The target was the HTH HARE-type domain-containing protein from Lysobacter arseniciresistens.

Target sequence: MGQPPTIQQRVVDIATALVKKRPDGARFIDIELAVLKVMPDINRNTLRGALNRFGNNLPQGIIRPARGLYVTPDAWAKRDKTKPVPWRVDRQREK

Starting binder sequence: SYDYKEIRKELEEIVKNAKSFEQLSSEFFKLLEKYPGNLVTTQNVLKRIHRKFKNPYLEFFEDYIDDLIEYKKEKEEEEEEEEQ

No binding measurements lie behind this account; every structure and outcome was predicted by computation.

## Trial 1: D63R

When it came to D63R, predicted binding to the target got much worse. Asp63, on the binder's fourth helix, had formed salt bridges with the target's Arg64 and Arg67 and rested against target Phe28. Arginine put a positive charge where those guanidinium groups had found a negative one, probably turning attraction into repulsion. The variant could not be placed reliably, and the starting sequence remained the working design.

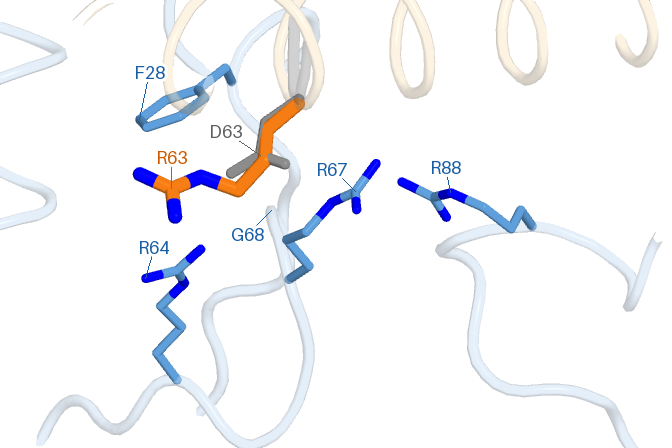
D63R laid onto the earlier pose, with the old side chain in gray, the new one in orange and target residues, including Phe28, Arg64 and Arg67, in blue. These views use one predicted model apiece and draw its polar contacts as dashes; a bond that most other predictions lack is treated as absent in the text.

## Trial 2: F29L

Once F29L was introduced, the binder was predicted to hold the target far more loosely. Phe29, on the binder's second helix, had lain against the target's Arg48. An aromatic ring offers arginine a broad, flat face, which leucine cannot supply despite being hydrophobic. That loss may explain why no dependable complex emerged, and the swap was dropped.

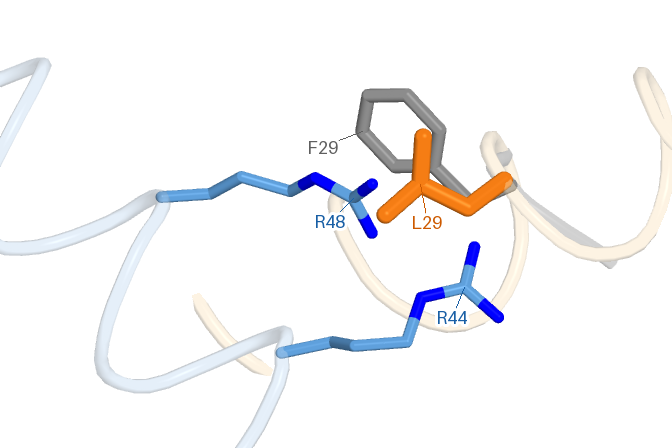
F29L overlaid on the earlier pose, beside target Arg44 and Arg48.

## Trial 3: F60I

Under F60I, modelled binding was much worse. The binder's Phe60, on the fourth helix, had nestled among target Phe28, Arg48, Leu51 and Asn52. Isoleucine is shorter and branches close to the backbone, so it probably could not fill the same space. The binding arrangement became uncertain, and phenylalanine stayed.

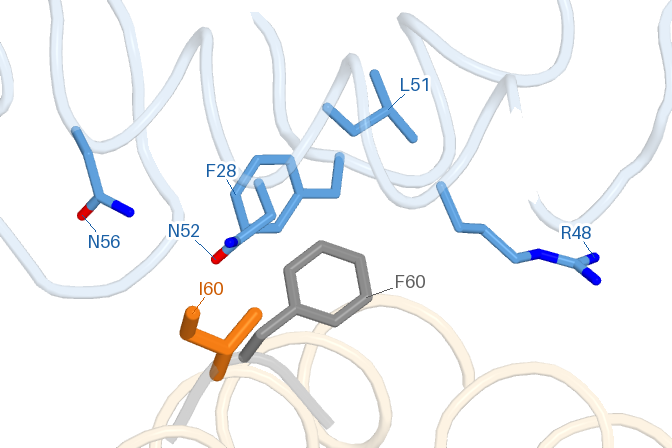
F60I overlaid on the earlier pose, among target Phe28, Arg48, Leu51 and Asn52.

## Trial 4: D63Y

The predicted consequence of D63Y was weakened binding, though the loss was smaller than with arginine. Tyrosine brought no positive charge toward the target's Arg64 and Arg67, but it could not replace the aspartate's salt bridges either. No convincing pose was found, which suggested that the site needed the acid itself. Asp63 was retained in the binder.

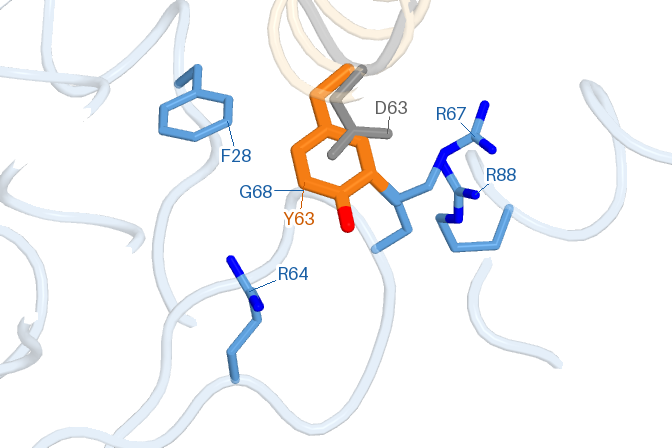
D63Y near target Phe28, Arg64 and Arg67.

## Trial 5: F60M

As for F60M, computed binding got much worse. Methionine is flexible and nonpolar, yet the variant found no settled position on the target and was discarded. Taken with isoleucine, it suggested that the site formed by target Phe28, Arg48, Leu51 and Asn52 favored the width and rigidity of a ring over hydrophobicity alone.

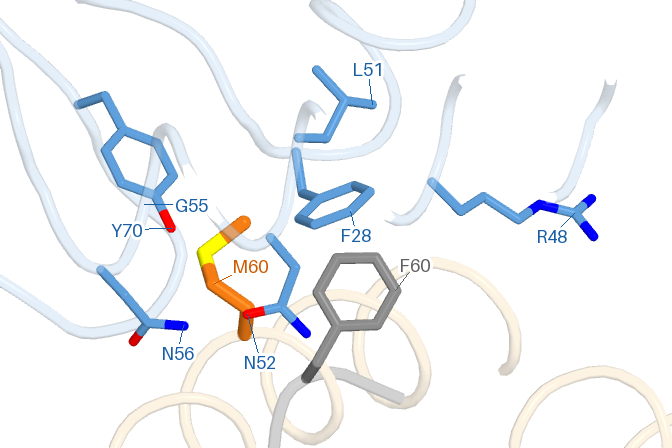
F60M with target Phe28, Arg48, Leu51 and Asn52 around it.

## Trial 6: F21L

Once F21L was in place, the binder was expected to bind more loosely. Phe21, on its second helix, had covered the target's Arg48, Gly49 and Asn52. Glycine leaves an exposed patch on a helix where a flat ring can lie close, and leucine presumably fitted it less well. The modelled complex became unreliable, so Phe21 was kept.

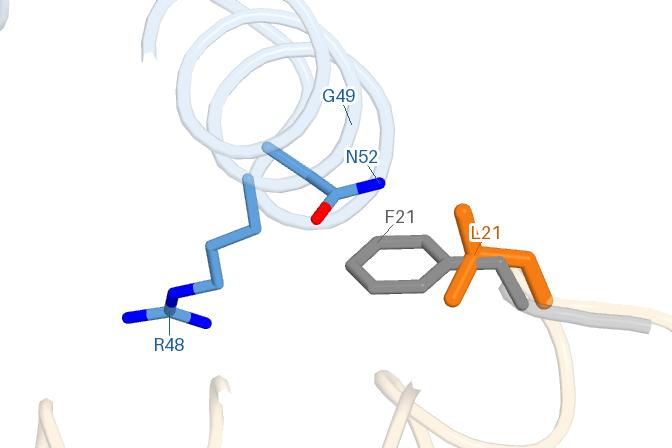
F21L overlaid on the earlier pose, facing target Arg48, Gly49 and Asn52.

## Trial 7: F29Y

Under F29Y, predicted binding was much worse. Tyrosine preserved the ring that had met the target's Arg48 and added only a hydroxyl, yet no trustworthy pose resulted. The contacts did not explain this, although the hydroxyl may have lacked room or a partner. With leucine also rejected, the position seemed to require both the shape and the nonpolar tip of phenylalanine.

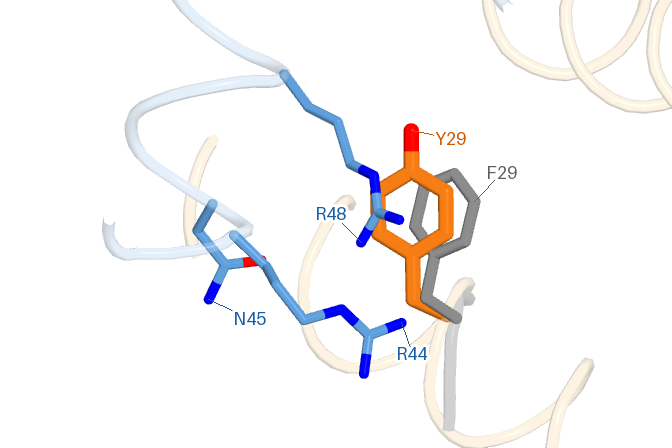
F29Y overlaid on the earlier pose, near target Arg44, Asn45 and Arg48.

## Trial 8: D63K

D63K brought greatly weakened binding in the prediction. Like arginine, lysine removed the salt bridges to target Arg64 and Arg67 and substituted a like charge, leaving the binder's placement in doubt. Both basic residues had fared worse than neutral tyrosine, consistent with repulsion adding to the cost of losing the acid. The working design was unchanged.

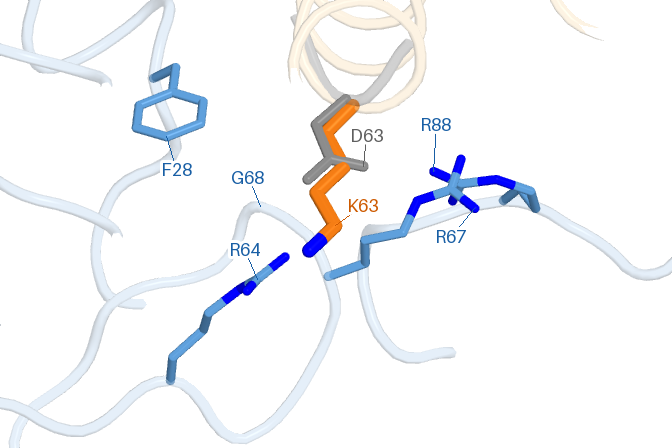
D63K overlaid on the earlier pose, beside target Phe28, Arg64 and Arg67.

## Trial 9: Y64D

When it came to Y64D, modelled binding fell sharply. Tyr64, on the binder's fourth helix, had leaned on the target's Glu32 and hydrogen-bonded to it. Aspartate lacked the ring and the hydroxyl donor, and brought a negative charge toward an acidic residue. Any of these changes could have contributed to the absence of a clear pose, and the swap was set aside.

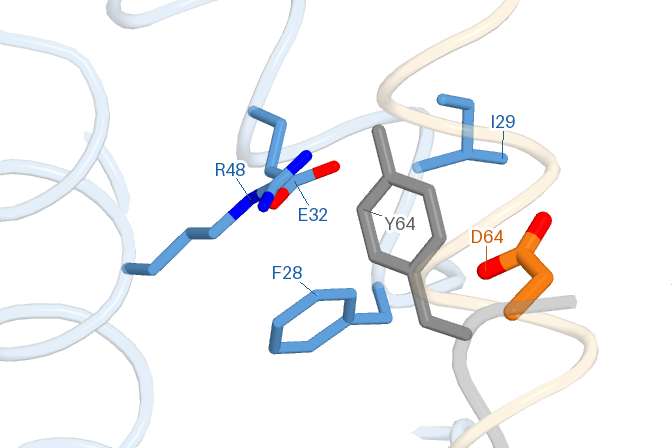
Y64D near target Phe28, Ile29, Glu32 and Arg48.

## Trial 10: E33S

Once E33S was made, the binder was predicted to bind about as before. Neither glutamate nor serine at this position on its second helix made lasting contact with the target, so the lost charge apparently mattered little. Elsewhere, binder Tyr64 picked up a contact with target Ile29, without evident benefit. The swap was not carried forward.

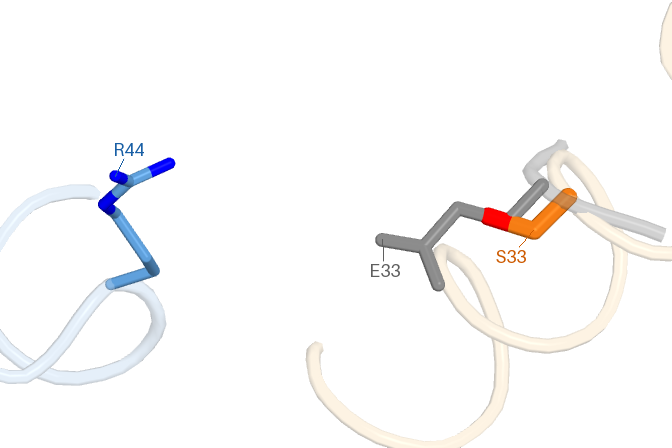
E33S with target Arg44 nearby.

## Trial 11: R51Y

Under R51Y, computed binding was essentially unaffected. Position 51, on the binder's third helix, had no steady contact with the target as either arginine or tyrosine. A salt bridge between binder Asp66 and target Arg88 disappeared, suggesting that this pairing contributed little. The working design kept Arg51.

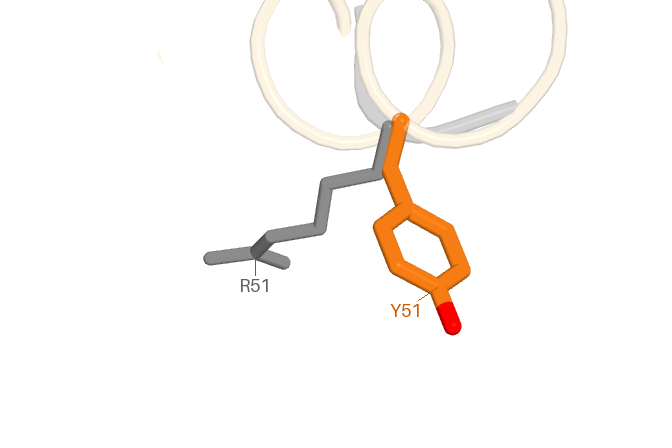
R51Y, with the old binder laid onto the new pose and no target residue close enough to be drawn.

## Trial 12: Y64P

The expected consequence of Y64P was severely weakened binding, and no credible complex was obtained. Like aspartate, proline gave up the ring and the hydrogen bond to target Glu32, a shared loss that could account for both results. Proline also lacks a backbone amide hydrogen and may have distorted the binder's fourth helix. Tyr64 stayed.

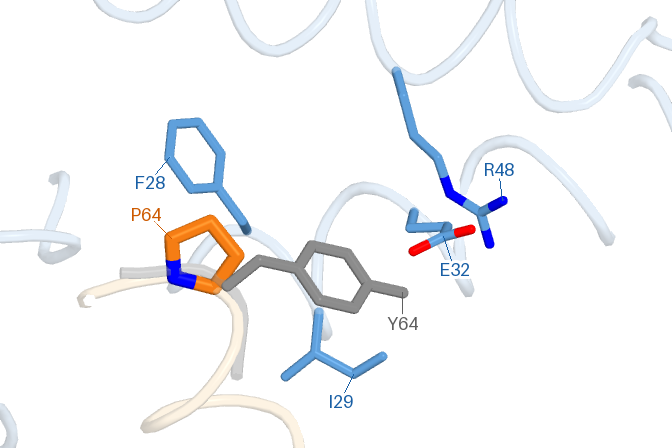
Y64P overlaid on the earlier pose, near target Phe28, Ile29, Glu32 and Arg48.

## Trial 13: Y71Q

As for Y71Q, predicted binding got worse. Tyr71, farther along the binder's fourth helix, had covered the target's Ile29 and Leu33. Glutamine's narrow, polar side chain was probably a poor partner for this hydrophobic patch. The variant's position on the target was uncertain, and it was not kept.

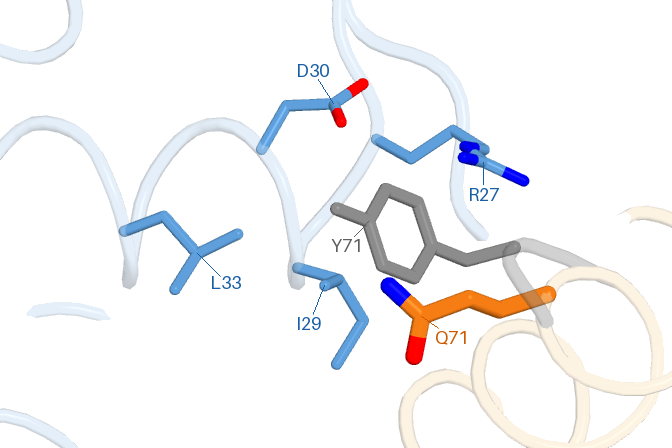
Y71Q beside target Arg27, Ile29, Asp30 and Leu33.

## Trial 14: F28Y

Once F28Y was introduced, the binder was predicted to hold the target far more tightly. The binder's residue 28, on its second helix, made no steady contact with the target before or after gaining the hydroxyl. The new contacts arose elsewhere: binder Glu22 met target Asn45, while binder Ser25 hydrogen-bonded to target Arg48 and binder Tyr64 settled against that same arginine.

The effect therefore seemed indirect, perhaps a small adjustment in how the binder's helices sat together, though the contacts did not reveal the mechanism. This variant became the working design.

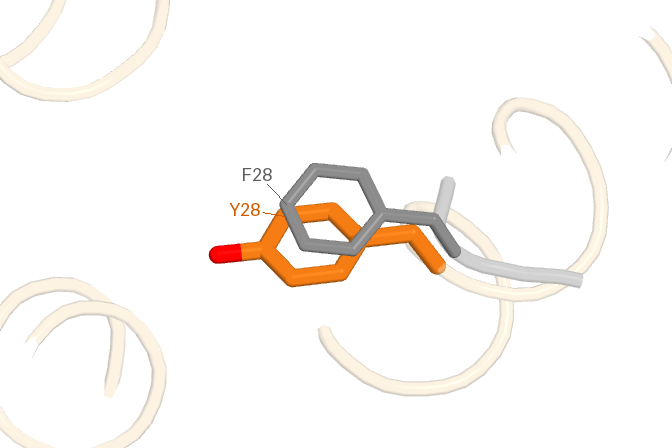
F28Y, with the old binder laid onto the new pose and no target residue near enough to be drawn.

## Trial 15: Y71F

Under Y71F, modelled binding was about the same as for the working design. Phenylalanine covered target Ile29 and Leu33 just as tyrosine had. Together with the glutamine result, this implied that the ring did the work and the hydroxyl was dispensable. With nothing gained, the binder kept Tyr71.

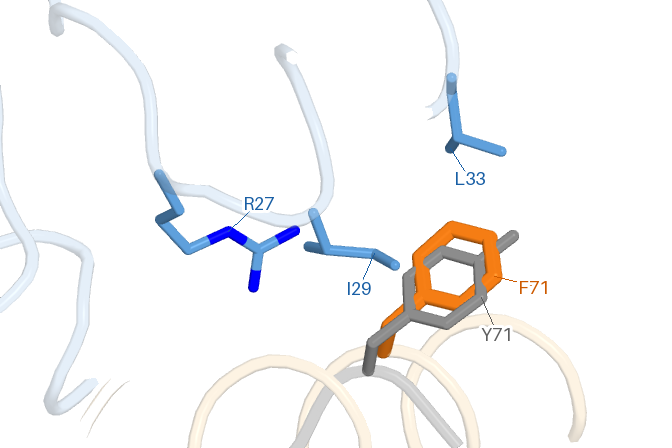
Y71F next to target Arg27, Ile29 and Leu33.

## Trial 16: D67S

The predicted consequence of D67S was strengthened binding. In the working design, Asp67 on the fourth helix had touched target Arg27 and Ile29 and formed a salt bridge with target Arg88. Serine gave up the bridge but kept the packing and hydrogen-bonded to the backbone of Ile29. A small, neutral hydroxyl may have suited this close approach better than a carboxylate, which is costly to strip of water.

Binder Glu59 also came against target Arg67, and binder Tyr64 reached target Leu51. Meanwhile, binder Glu22 lost its contacts with target Asn45 and Arg53, and binder Ser25 stopped packing against Asn45. The swap joined F28Y in the working design.

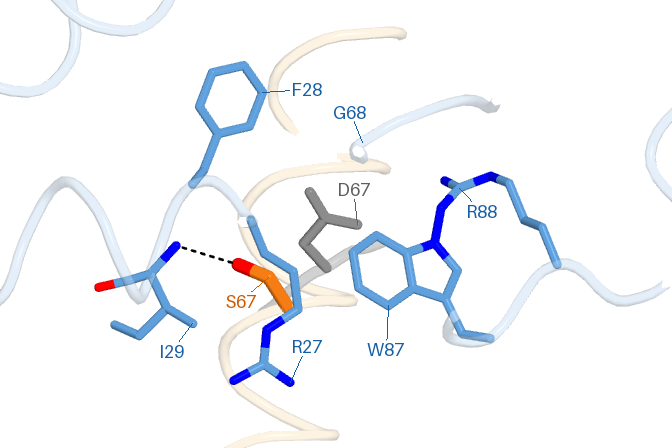
D67S among target Arg27, Phe28, Ile29, Trp87 and Arg88.

## Trial 17: S25M

When it came to S25M, computed binding got much worse. Ser25, on the binder's second helix, had hydrogen-bonded to the target's Asn45 and Arg48. Methionine could not reproduce those bonds, and its bulk probably crowded a tight, polar spot. No well-defined pose remained, and serine was retained.

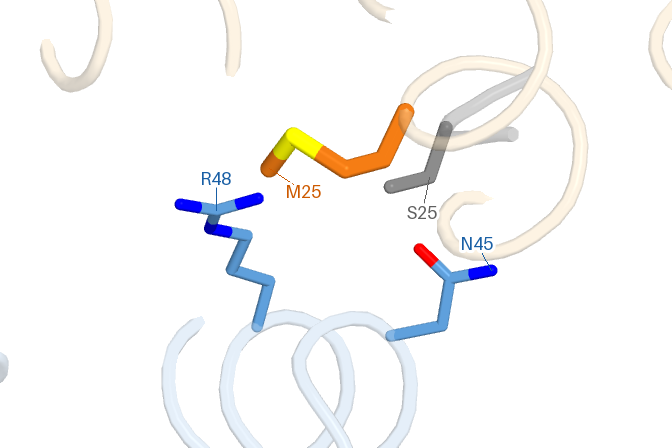
S25M facing target Asn45 and Arg48.

## Trial 18: D66E

Once D66E was made, the binder was expected to bind far more loosely. Asp66, on its fourth helix, had rested against the target's Trp87, whereas glutamate only grazed target Arg67, Trp87 and Arg88. Binder Ser25 also lost its hydrogen bond to target Asn45, and binder Glu59 and Tyr64 no longer packed against target Arg67 and Phe28, respectively. Since the charge was unchanged, the extra methylene presumably spoiled the fit and shifted the binder. The swap was rejected.

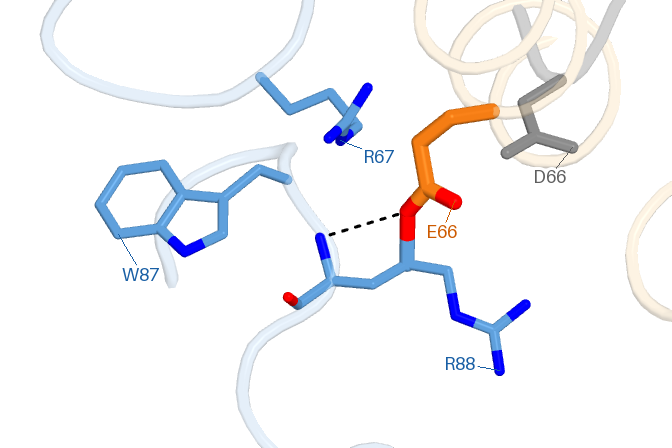
D66E near target Arg67, Trp87 and Arg88.

## The resulting design

The best design overall carried F28Y+D67S. Its predicted binding was far better than that of the starting sequence, and its interface was modelled with confidence.

Final binder sequence: SYDYKEIRKELEEIVKNAKSFEQLSSEYFKLLEKYPGNLVTTQNVLKRIHRKFKNPYLEFFEDYIDSLIEYKKEKEEEEEEEEQ

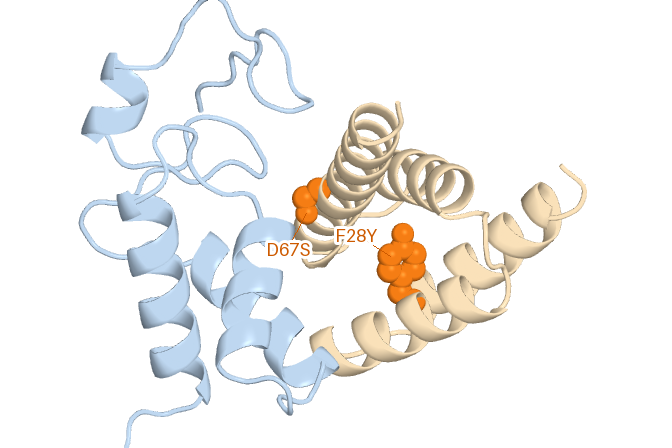
The whole final complex, with the target in pale blue, the binder in pale orange and the side chains changed by F28Y+D67S as orange spheres.

## What the target wanted from a binder

The predictions favored aromatic rings along the binder's second and fourth helices. Phe21, Phe29, Phe60 and Tyr64 gathered around the target's Arg48, with Phe60 also reaching target Phe28 and Leu51, and Tyr64 hydrogen-bonding to target Glu32. At binder position 71, either tyrosine or phenylalanine served to cover target Ile29 and Leu33.

The arginine-rich target loops were met by binder acids, with Asp63 at target Arg64 and Arg67 the clearest requirement. Binder Glu59, Glu62, Glu70 and Glu74 also formed salt bridges, though their value was not tested. Short side chains were favored at the close approaches: Ser25 by target Asn45 and Arg48, Asp66 against target Trp87, and Ser67 at the backbone of target Ile29. Tyrosine was preferred at binder position 28 despite having no steady target contact, while the swaps at 33 and 51 made little difference.

The predictions argued against replacing the binder's interface rings with aliphatic or polar side chains, adding a hydroxyl at 29, losing the acid at 63 (especially to a base), putting proline at 64, and lengthening the side chains at 25 or 66.